The chemical problem at this site is that oily and charged side chains lie side by side. The target, a CCR4-Not complex component Not N-terminal domain-containing protein, presents a helical surface where valines, leucines and aromatic rings mix with acids and lysines. A binder has to cover the nonpolar parts without cutting the charges off from water or a partner. The binder here is a 122-residue nanobody (VHH). All structures and outcomes are computed, and none is confirmed by experiment.

Target sequence: MAASRKLQGEIDRCLKKVTEGVETFEDIWKKVHNATNSNQKEKYEADLKKEIKKLQRLRDQIKSWIASGEIKDKSTLLDNRKLIETVSDNNSLFITLAF

Starting nanobody: DVQLVESGGGLVQPGGSLRLSCAASGFTSNLKSMGWFRQAPGKEREFIGAIFIYLGVPWYAYSEKGRFTISRDNSKNTLYLQMNSLRPEDTAVYYCAASTRGGGGGDGYQYWGQGTLVTVSS

Predicted complex (target, then binder):
């Protein structure tokens, strides 16, 4: 069964937020790498964590839609889930390696 | 502007390997990701995977089963797709794409190459 027009609109807005969130994540990542003092680095690392939490909430919504079985275009949802998981996993690895 | 040029396509037997290249030129400083897509005859364009340029981390479509590896040259601006254990259903035109945004598996790419044909046949 095809998704309703209202449901598809919700999905489209969510996927746009994923794209914007990943873009923001990469911008902040550059700032962490380029930080010149510990106070500035700490600020950007906090911003990075906030961005990851936003992305993880979007990932949770995507997982719910995948599990519902009412969405025929699952490939896009699955790809965006994997995108968020990749970004989230690498942020954890980055923090670990910085020690 | 950014220009993308794919190369390395050709005829290969099933079970074979092939490495595709994508050279990026022009104003590349704003690129945030590069990726690979393919389009088989009569089918929609399919996302294969991408790499985050600043993070240097590849990621792959959910459907990808570990046969393909994406990497990027240390001298930068060249993206690779290593394809192993090729099958006839991998026959397609392979496209390089680049994004000034966060990317994604779909509409997030603003720059596209002309494509390179890969034919997998005995």

Numbering runs sequentially along each chain and follows no antibody scheme. In the starting model, the binder's CDR2 loop lays Phe52, Tyr54, Leu55, Val57 and Trp59 against the target. Lys32 of CDR1 and Arg101 of CDR3 meet target Glu23, while framework Tyr60 and Tyr62 make backbone hydrogen bonds with target Lys82 and Asp79, respectively. Each round makes a substitution in the parent, the best design so far.

Round 1 concerns the F52L variant. Predicted verdict: an improved binder. In CDR2, Phe52 lies against target Val22, Glu26, Leu83 and Val87, and the smaller leucine keeps only Glu26 and Leu83. Elsewhere, binder Tyr54 gains contact with target Glu26, and binder Gly104 gains a backbone hydrogen bond with target Asn80. Removing the rigid ring may let the neighbouring loops settle while the position stays nonpolar. This variant becomes the parent.

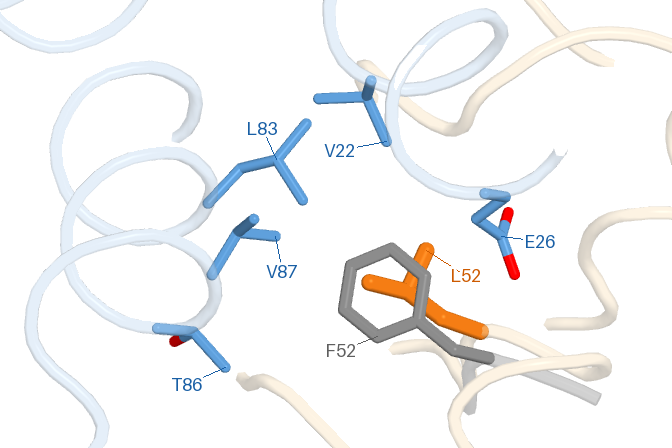
F52L, with the old side chain in gray, the new one in orange, and target Val22, Glu26, Leu83 and Val87 in blue. These views use one predicted model apiece and draw its polar contacts as dashes; the text follows the consensus of the predictions, so the two can differ.

In round 2, the G104F variant's modelled grip on the target is about as tight as before. This CDR3 position gives up its backbone hydrogen bond with target Asn80, and the new ring rests on target Leu83. A polar contact seems to be traded for a nonpolar one of similar worth. The parent keeps Gly104.

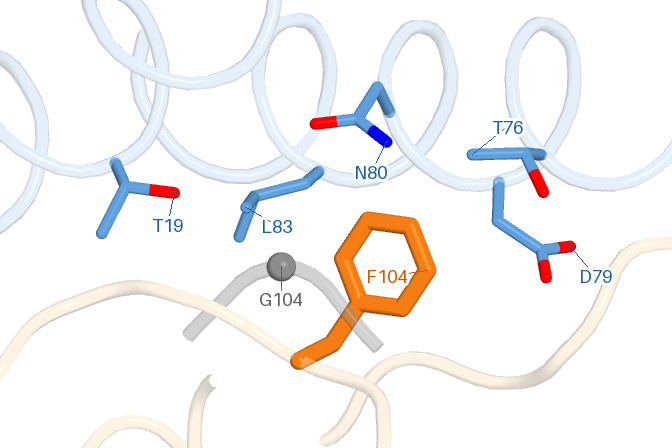
G104F beside target Asp79, Asn80 and Leu83.

Round 3 sets Y54R against the parent, and it is predicted to lose heavily on binding. Tyr54 of CDR2 lies along target Glu26 and Lys30 and has a backbone hydrogen bond with Glu26. With arginine, the complex cannot be modelled reliably. Although arginine could pair with the glutamate, it would also bring positive charge near the lysine and remove a ring that probably covers the carbon stems of both. Tyr54 stays.

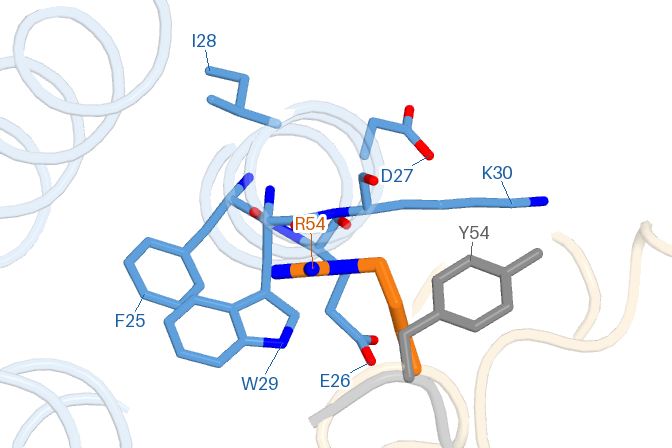
Y54R laid onto the parent's pose, with target Glu26, Asp27, Trp29 and Lys30.

Round 4 tests I53E, which in silico should sharply lower affinity for the target. Ile53 of CDR2 only grazes target Glu26, and the variant has no trustworthy binding geometry, so direct contacts explain little. The new carboxylate might repel Glu26, or the isoleucine might be needed to hold the loop in shape. The substitution is dropped.

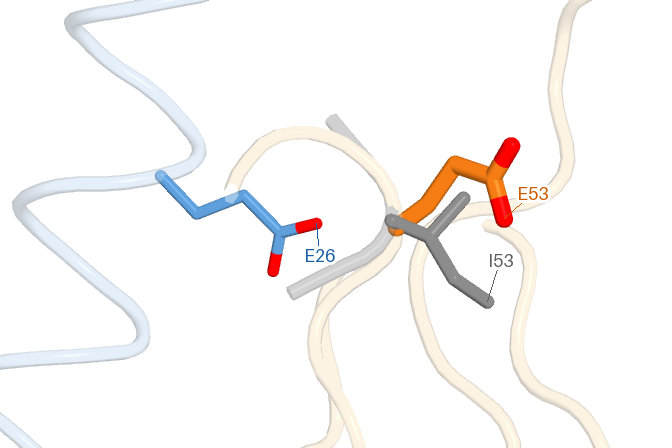
I53E near target Glu26.

For round 5 the entry is W59F, and the computed verdict is a severely impaired binder. Trp59 of CDR2 spans target Asp79, Lys82, Leu83 and Thr86, along successive turns of a helix. Phenylalanine reaches only Leu83 and Thr86. Framework Phe47 picks up target Asp79, but the salt bridge from binder Lys32 to target Glu23 disappears, as does the hydrogen bond from binder Gly104 to target Asn80. The smaller ring apparently covers too little of the helix and shifts the wider interface. The parent is unchanged.

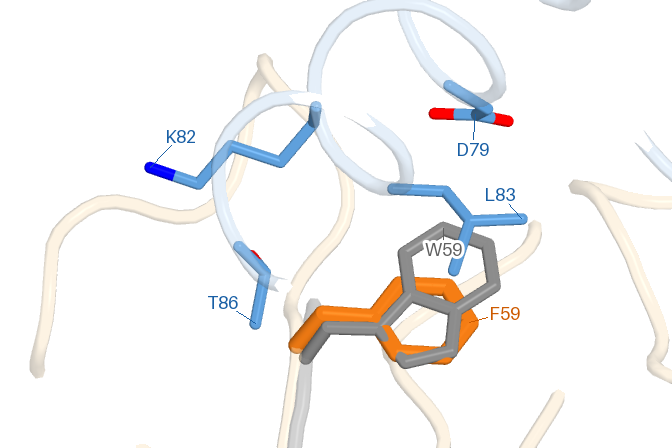
W59F against target Asp79, Lys82, Leu83 and Thr86.

In round 6, the L55K variant's predicted grip is far looser than the parent's. Leu55 of CDR2 sits against target Phe25, Glu26 and Trp29, whereas the lysine variant cannot be placed with any certainty. The nearby glutamate makes a positive charge look attractive, but stripping water from an ammonium group beside the aromatic rings probably costs more than pairing would return. Lysine is not kept.

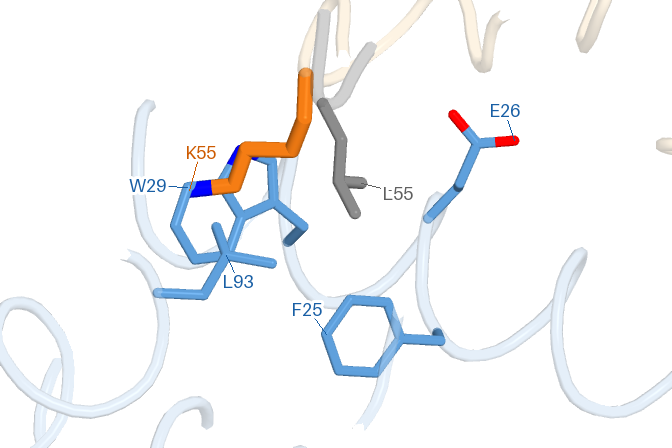
L55K superposed on the parent's pose, with target Phe25, Glu26, Trp29 and Leu93.

Against the parent, W59V in round 7 is expected to lose on binding by a wide margin. No dependable arrangement replaces the tryptophan's contacts with target Asp79, Lys82, Leu83 and Thr86. Valine is nonpolar but presumably much too short to bridge those helical turns. Trp59 remains.

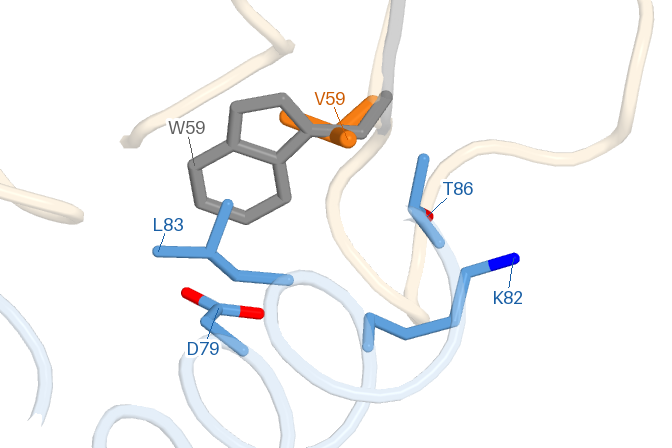
W59V laid onto the parent's pose, facing target Asp79, Lys82, Leu83 and Thr86.

Round 8 brings V57Q, which by computation should lower affinity greatly. Val57 of CDR2 rests on target Thr86, and the glutamine variant yields no convincing complex. A compact hydrocarbon suits the methyl group of threonine, while a longer, polar amide may find neither room nor a partner. The parent retains valine.

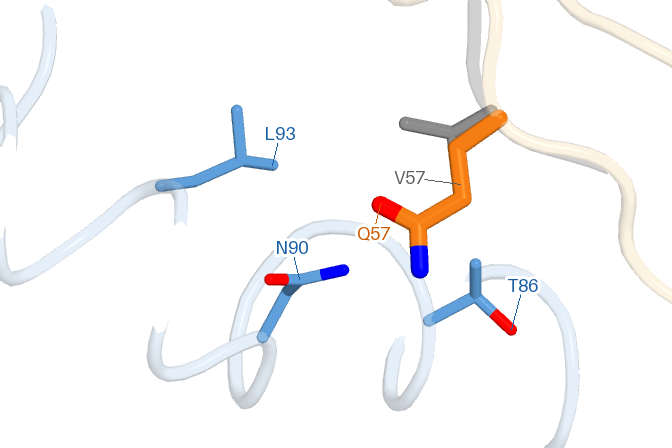
V57Q overlaid on the parent's pose, with target Thr86, Asn90 and Leu93.

Round 9 enters L52R. Predicted verdict: a badly impaired binder. Binder Leu52 contacts target Glu26 and Leu83, and with arginine the binding mode is unresolved. Despite the acid within reach, this spot is lined by target Val22, Leu83 and Val87, probably a poor setting for a long, charged side chain. Leu52 stays.

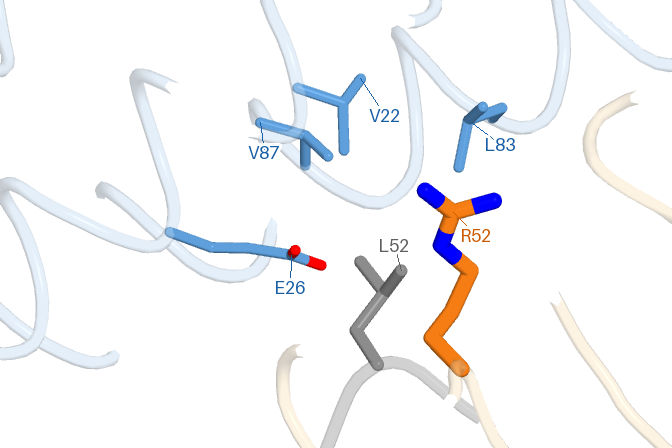
L52R among target Val22, Glu26, Leu83 and Val87.

In round 10, the W59E variant's computed hold on the target is much weaker than before. The parent's indole lies across target Asp79, Lys82, Leu83 and Thr86, while the variant has no reliable placement. Glutamate might in principle pair with Lys82, but it would also approach Asp79 and leave Leu83 poorly covered. Since uncharged replacements fare badly too, the lost ring surface may be reason enough. The parent stands.

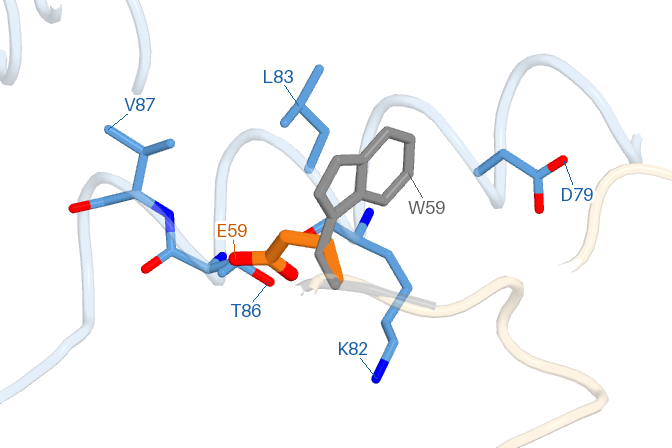
W59E set on the parent's pose, with target Asp79, Lys82, Leu83, Thr86 and Val87.

Round 11 compares W59I with the parent, and the prediction is a heavy loss on binding. The tryptophan's coverage of the target helix from Asp79 to Thr86 gives way to a complex too uncertain to interpret. Isoleucine's extra carbon over valine brings no rescue, which suggests that a broad, flat shape matters beyond simple greasiness. The variant is set aside.

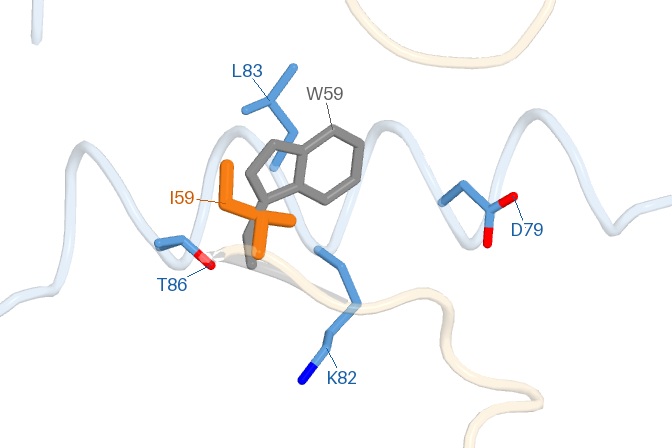
W59I superposed on the parent's pose, beside target Asp79, Lys82, Leu83 and Thr86.

In silico, L55R in round 12 should cut affinity steeply. Binder Leu55 touches target Phe25, Glu26 and Trp29, and no credible binding geometry emerges with arginine. A guanidinium group can stack on rings and pair with acids, yet it fares like lysine here. The patch seems to prefer an uncharged partner, and the parent is kept.

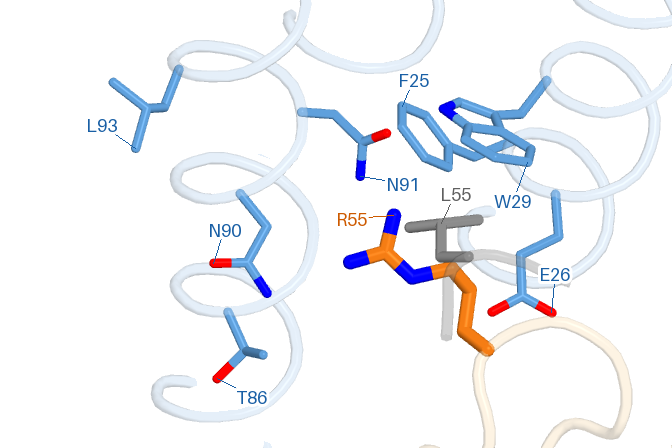
L55R near target Phe25, Glu26, Trp29 and Asn90.

The entry for round 13 is L55I. Modelled verdict: an improved binder. Isoleucine meets the same target residues as leucine, Phe25, Glu26 and Trp29, and binder Gly104 loses its backbone hydrogen bond with target Asn80. The contacts therefore do not account for the gain. Moving the branch closer to the backbone may stiffen the loop or fit the rings more snugly. The new parent is F52L+L55I.

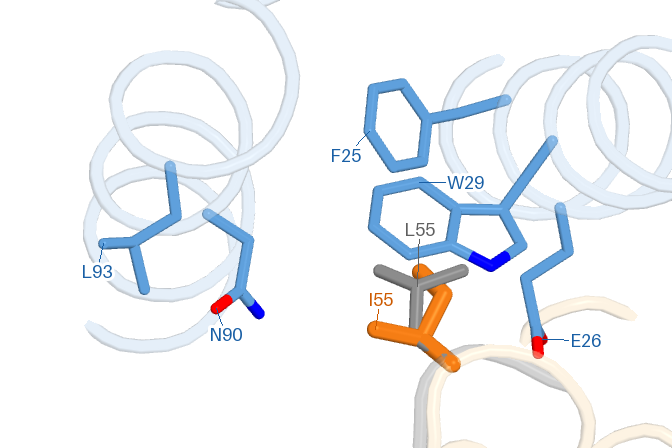
L55I against target Phe25, Glu26 and Trp29.

Round 14 applies V57Q to this parent, and the variant's expected grip is far looser than before. Binder Val57 now only brushes target Thr86 and Asn90, yet glutamine again leaves the complex undefined. Such light contact hardly explains so large a loss, so valine may matter through its small size or its support of the CDR2 backbone. Val57 is retained.

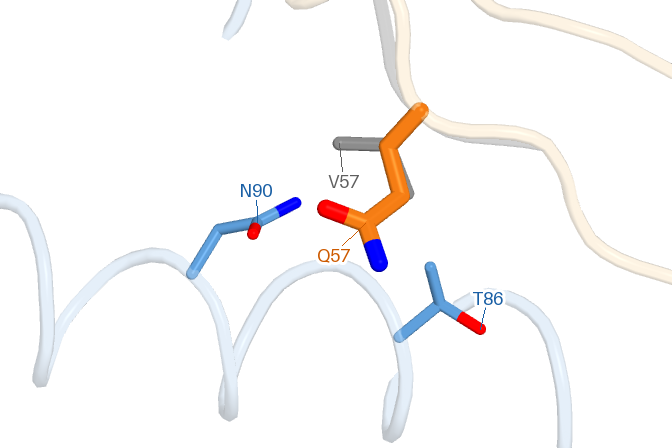
V57Q laid onto the parent's pose, next to target Thr86 and Asn90.

Set against the parent in round 15, L52E is predicted to lose badly on binding. The leucine's contacts with target Glu26 and Leu83 have no dependable counterpart in the variant. A carboxylate here would face both a like charge and a hydrocarbon surface. Taken with arginine, this suggests that the position tolerates neither sign of charge. The substitution is discarded.

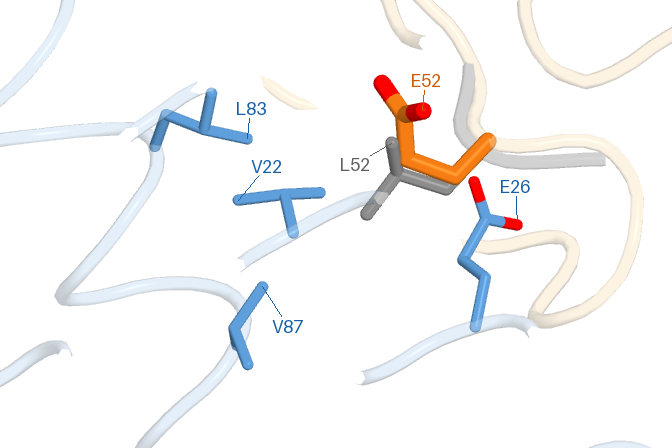
L52E overlaid on the parent's pose, among target Val22, Glu26, Leu83 and Val87.

Round 16 is the reversion L52F, which in silico should lower affinity. The ring keeps target Glu26 and Leu83 and regains Val22 and Val87, but binder Ile55 loses contact with target Glu26. The penalty is milder than for a charge and agrees with round 1. Phenylalanine touches more of the target, yet its bulk may hold the rest of the loop away. Leu52 is carried forward.

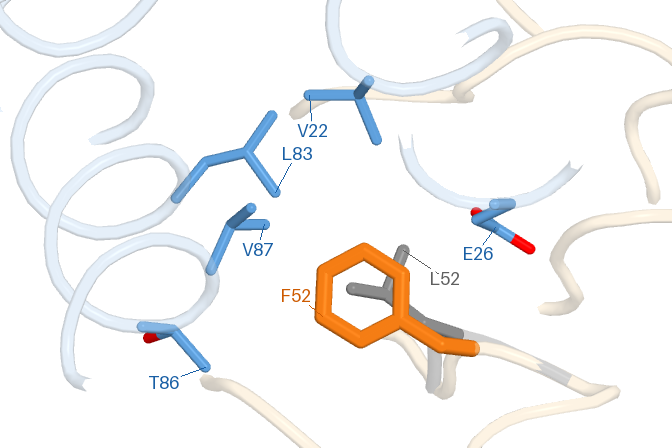
L52F with target Val22, Glu26, Leu83, Thr86 and Val87.

Round 17 concerns G102A. Computed verdict: an improved binder. Gly102 of CDR3 only skims target Thr19, Val22 and Glu23. Alanine settles against Val22 and Glu23 and forms a backbone hydrogen bond with Glu23. Meanwhile, binder Lys32 loses its salt bridge to target Asp27, and binder Leu52 loses contact with target Glu26. The methyl group plausibly fills a small gap and restrains a flexible loop enough to outweigh those losses. The parent becomes F52L+L55I+G102A.

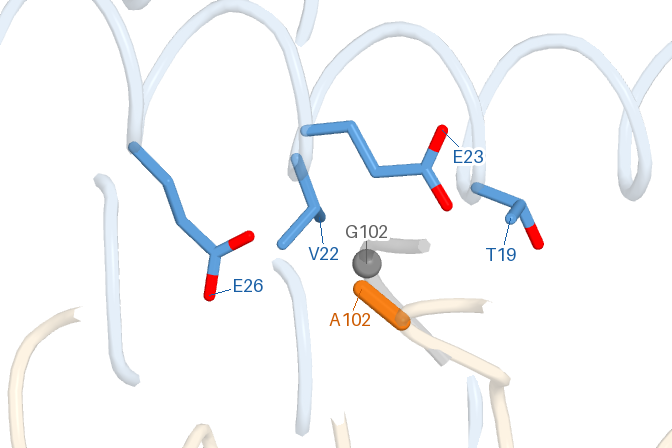
G102A beside target Thr19, Val22, Glu23 and Glu26.

In round 18, the W59L variant's modelled grip is much looser than the parent's. Binder Trp59 still covers target Asp79, Lys82, Leu83 and Thr86, and the leucine variant finds no well-defined position on the target. The new CDR3 contacts apparently cannot make up for the missing indole. Tryptophan stays.

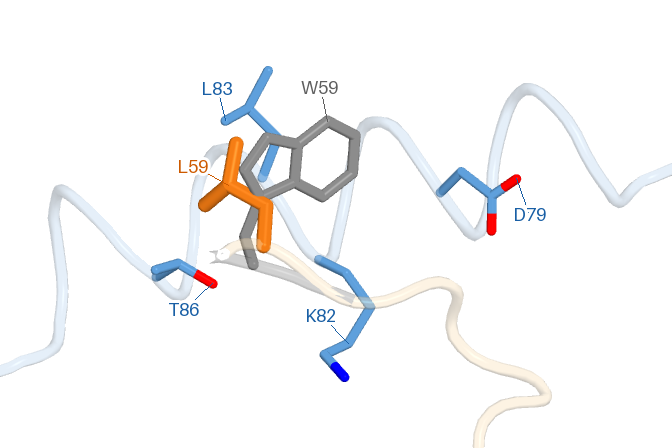
W59L placed on the parent's pose, with target Asp79, Lys82, Leu83 and Thr86.

Against the parent, W59M in round 19 is expected to lose heavily on binding. The tryptophan's contacts along the target helix from Asp79 to Thr86 again give way to an unreliable model. Methionine is long and adaptable, but a thin, flexible chain probably cannot stand in for a rigid double ring. The parent is unchanged.

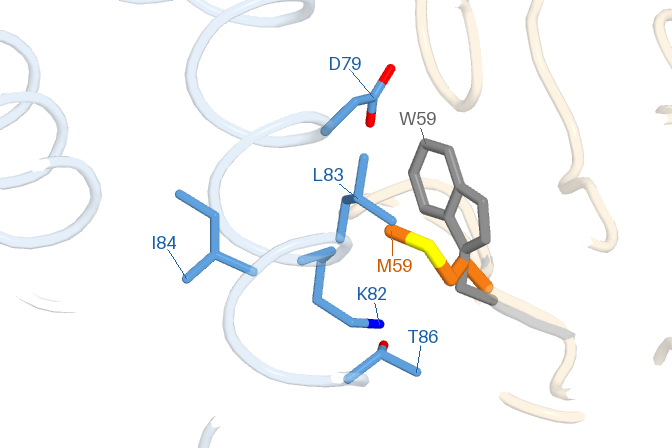
W59M laid onto the parent's pose, near target Asp79, Lys82, Leu83, Ile84 and Thr86.

The best design overall is F52L+L55I+G102A. It is predicted to bind far better than the starting nanobody, and its interface is modelled with confidence.

Final sequence: DVQLVESGGGLVQPGGSLRLSCAASGFTSNLKSMGWFRQAPGKEREFIGAILIYIGVPWYAYSEKGRFTISRDNSKNTLYLQMNSLRPEDTAVYYCAASTRAGGGGDGYQYWGQGTLVTVSS

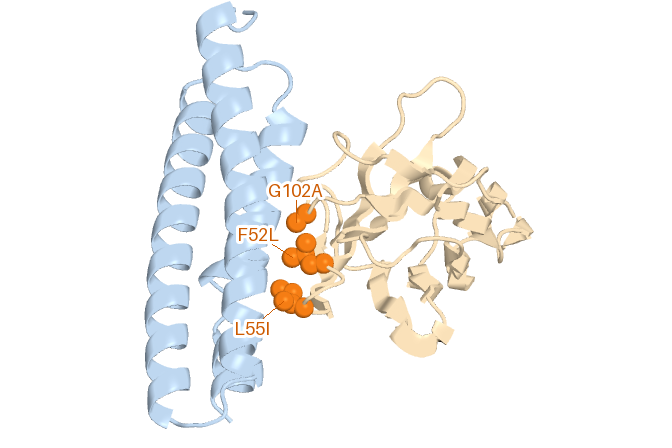
The whole final complex, with the target in pale blue, the binder in pale orange, and the side chains that differ from the start as orange spheres.

For this target, the predictions favor an uncharged, closely fitted CDR2 at the centre of the interface. Binder position 59 calls for tryptophan across target Asp79, Lys82, Leu83 and Thr86, since every replacement tried, even phenylalanine, is far worse. Position 52 does best with a medium-sized aliphatic residue, leucine, which ends up against target Val22. Position 55 prefers isoleucine to leucine against target Phe25, Glu26 and Trp29. Binder Tyr54, lying over target Glu26 and Lys30, is worth keeping, as are binder Ile53 and Val57, although each is compared with only one alternative.

Around that centre, the models favor alanine over glycine at binder position 102, next to target Val22 and Glu23, while binder position 104 accepts glycine or phenylalanine about equally. In the final model, binder Arg101 forms a salt bridge with target Glu23, which binder Lys32 also touches, and framework Phe47 and Tyr62 meet target Asp79. No round tests these supporting residues directly.

The predictions argue against placing charges at binder positions 52 to 55 or 59, even when an opposite charge lies nearby on the target. They also disfavor glutamine at 57, a smaller side chain at 59 and a phenyl ring at 52. The predicted gains on this surface all come from modest changes in nonpolar shape.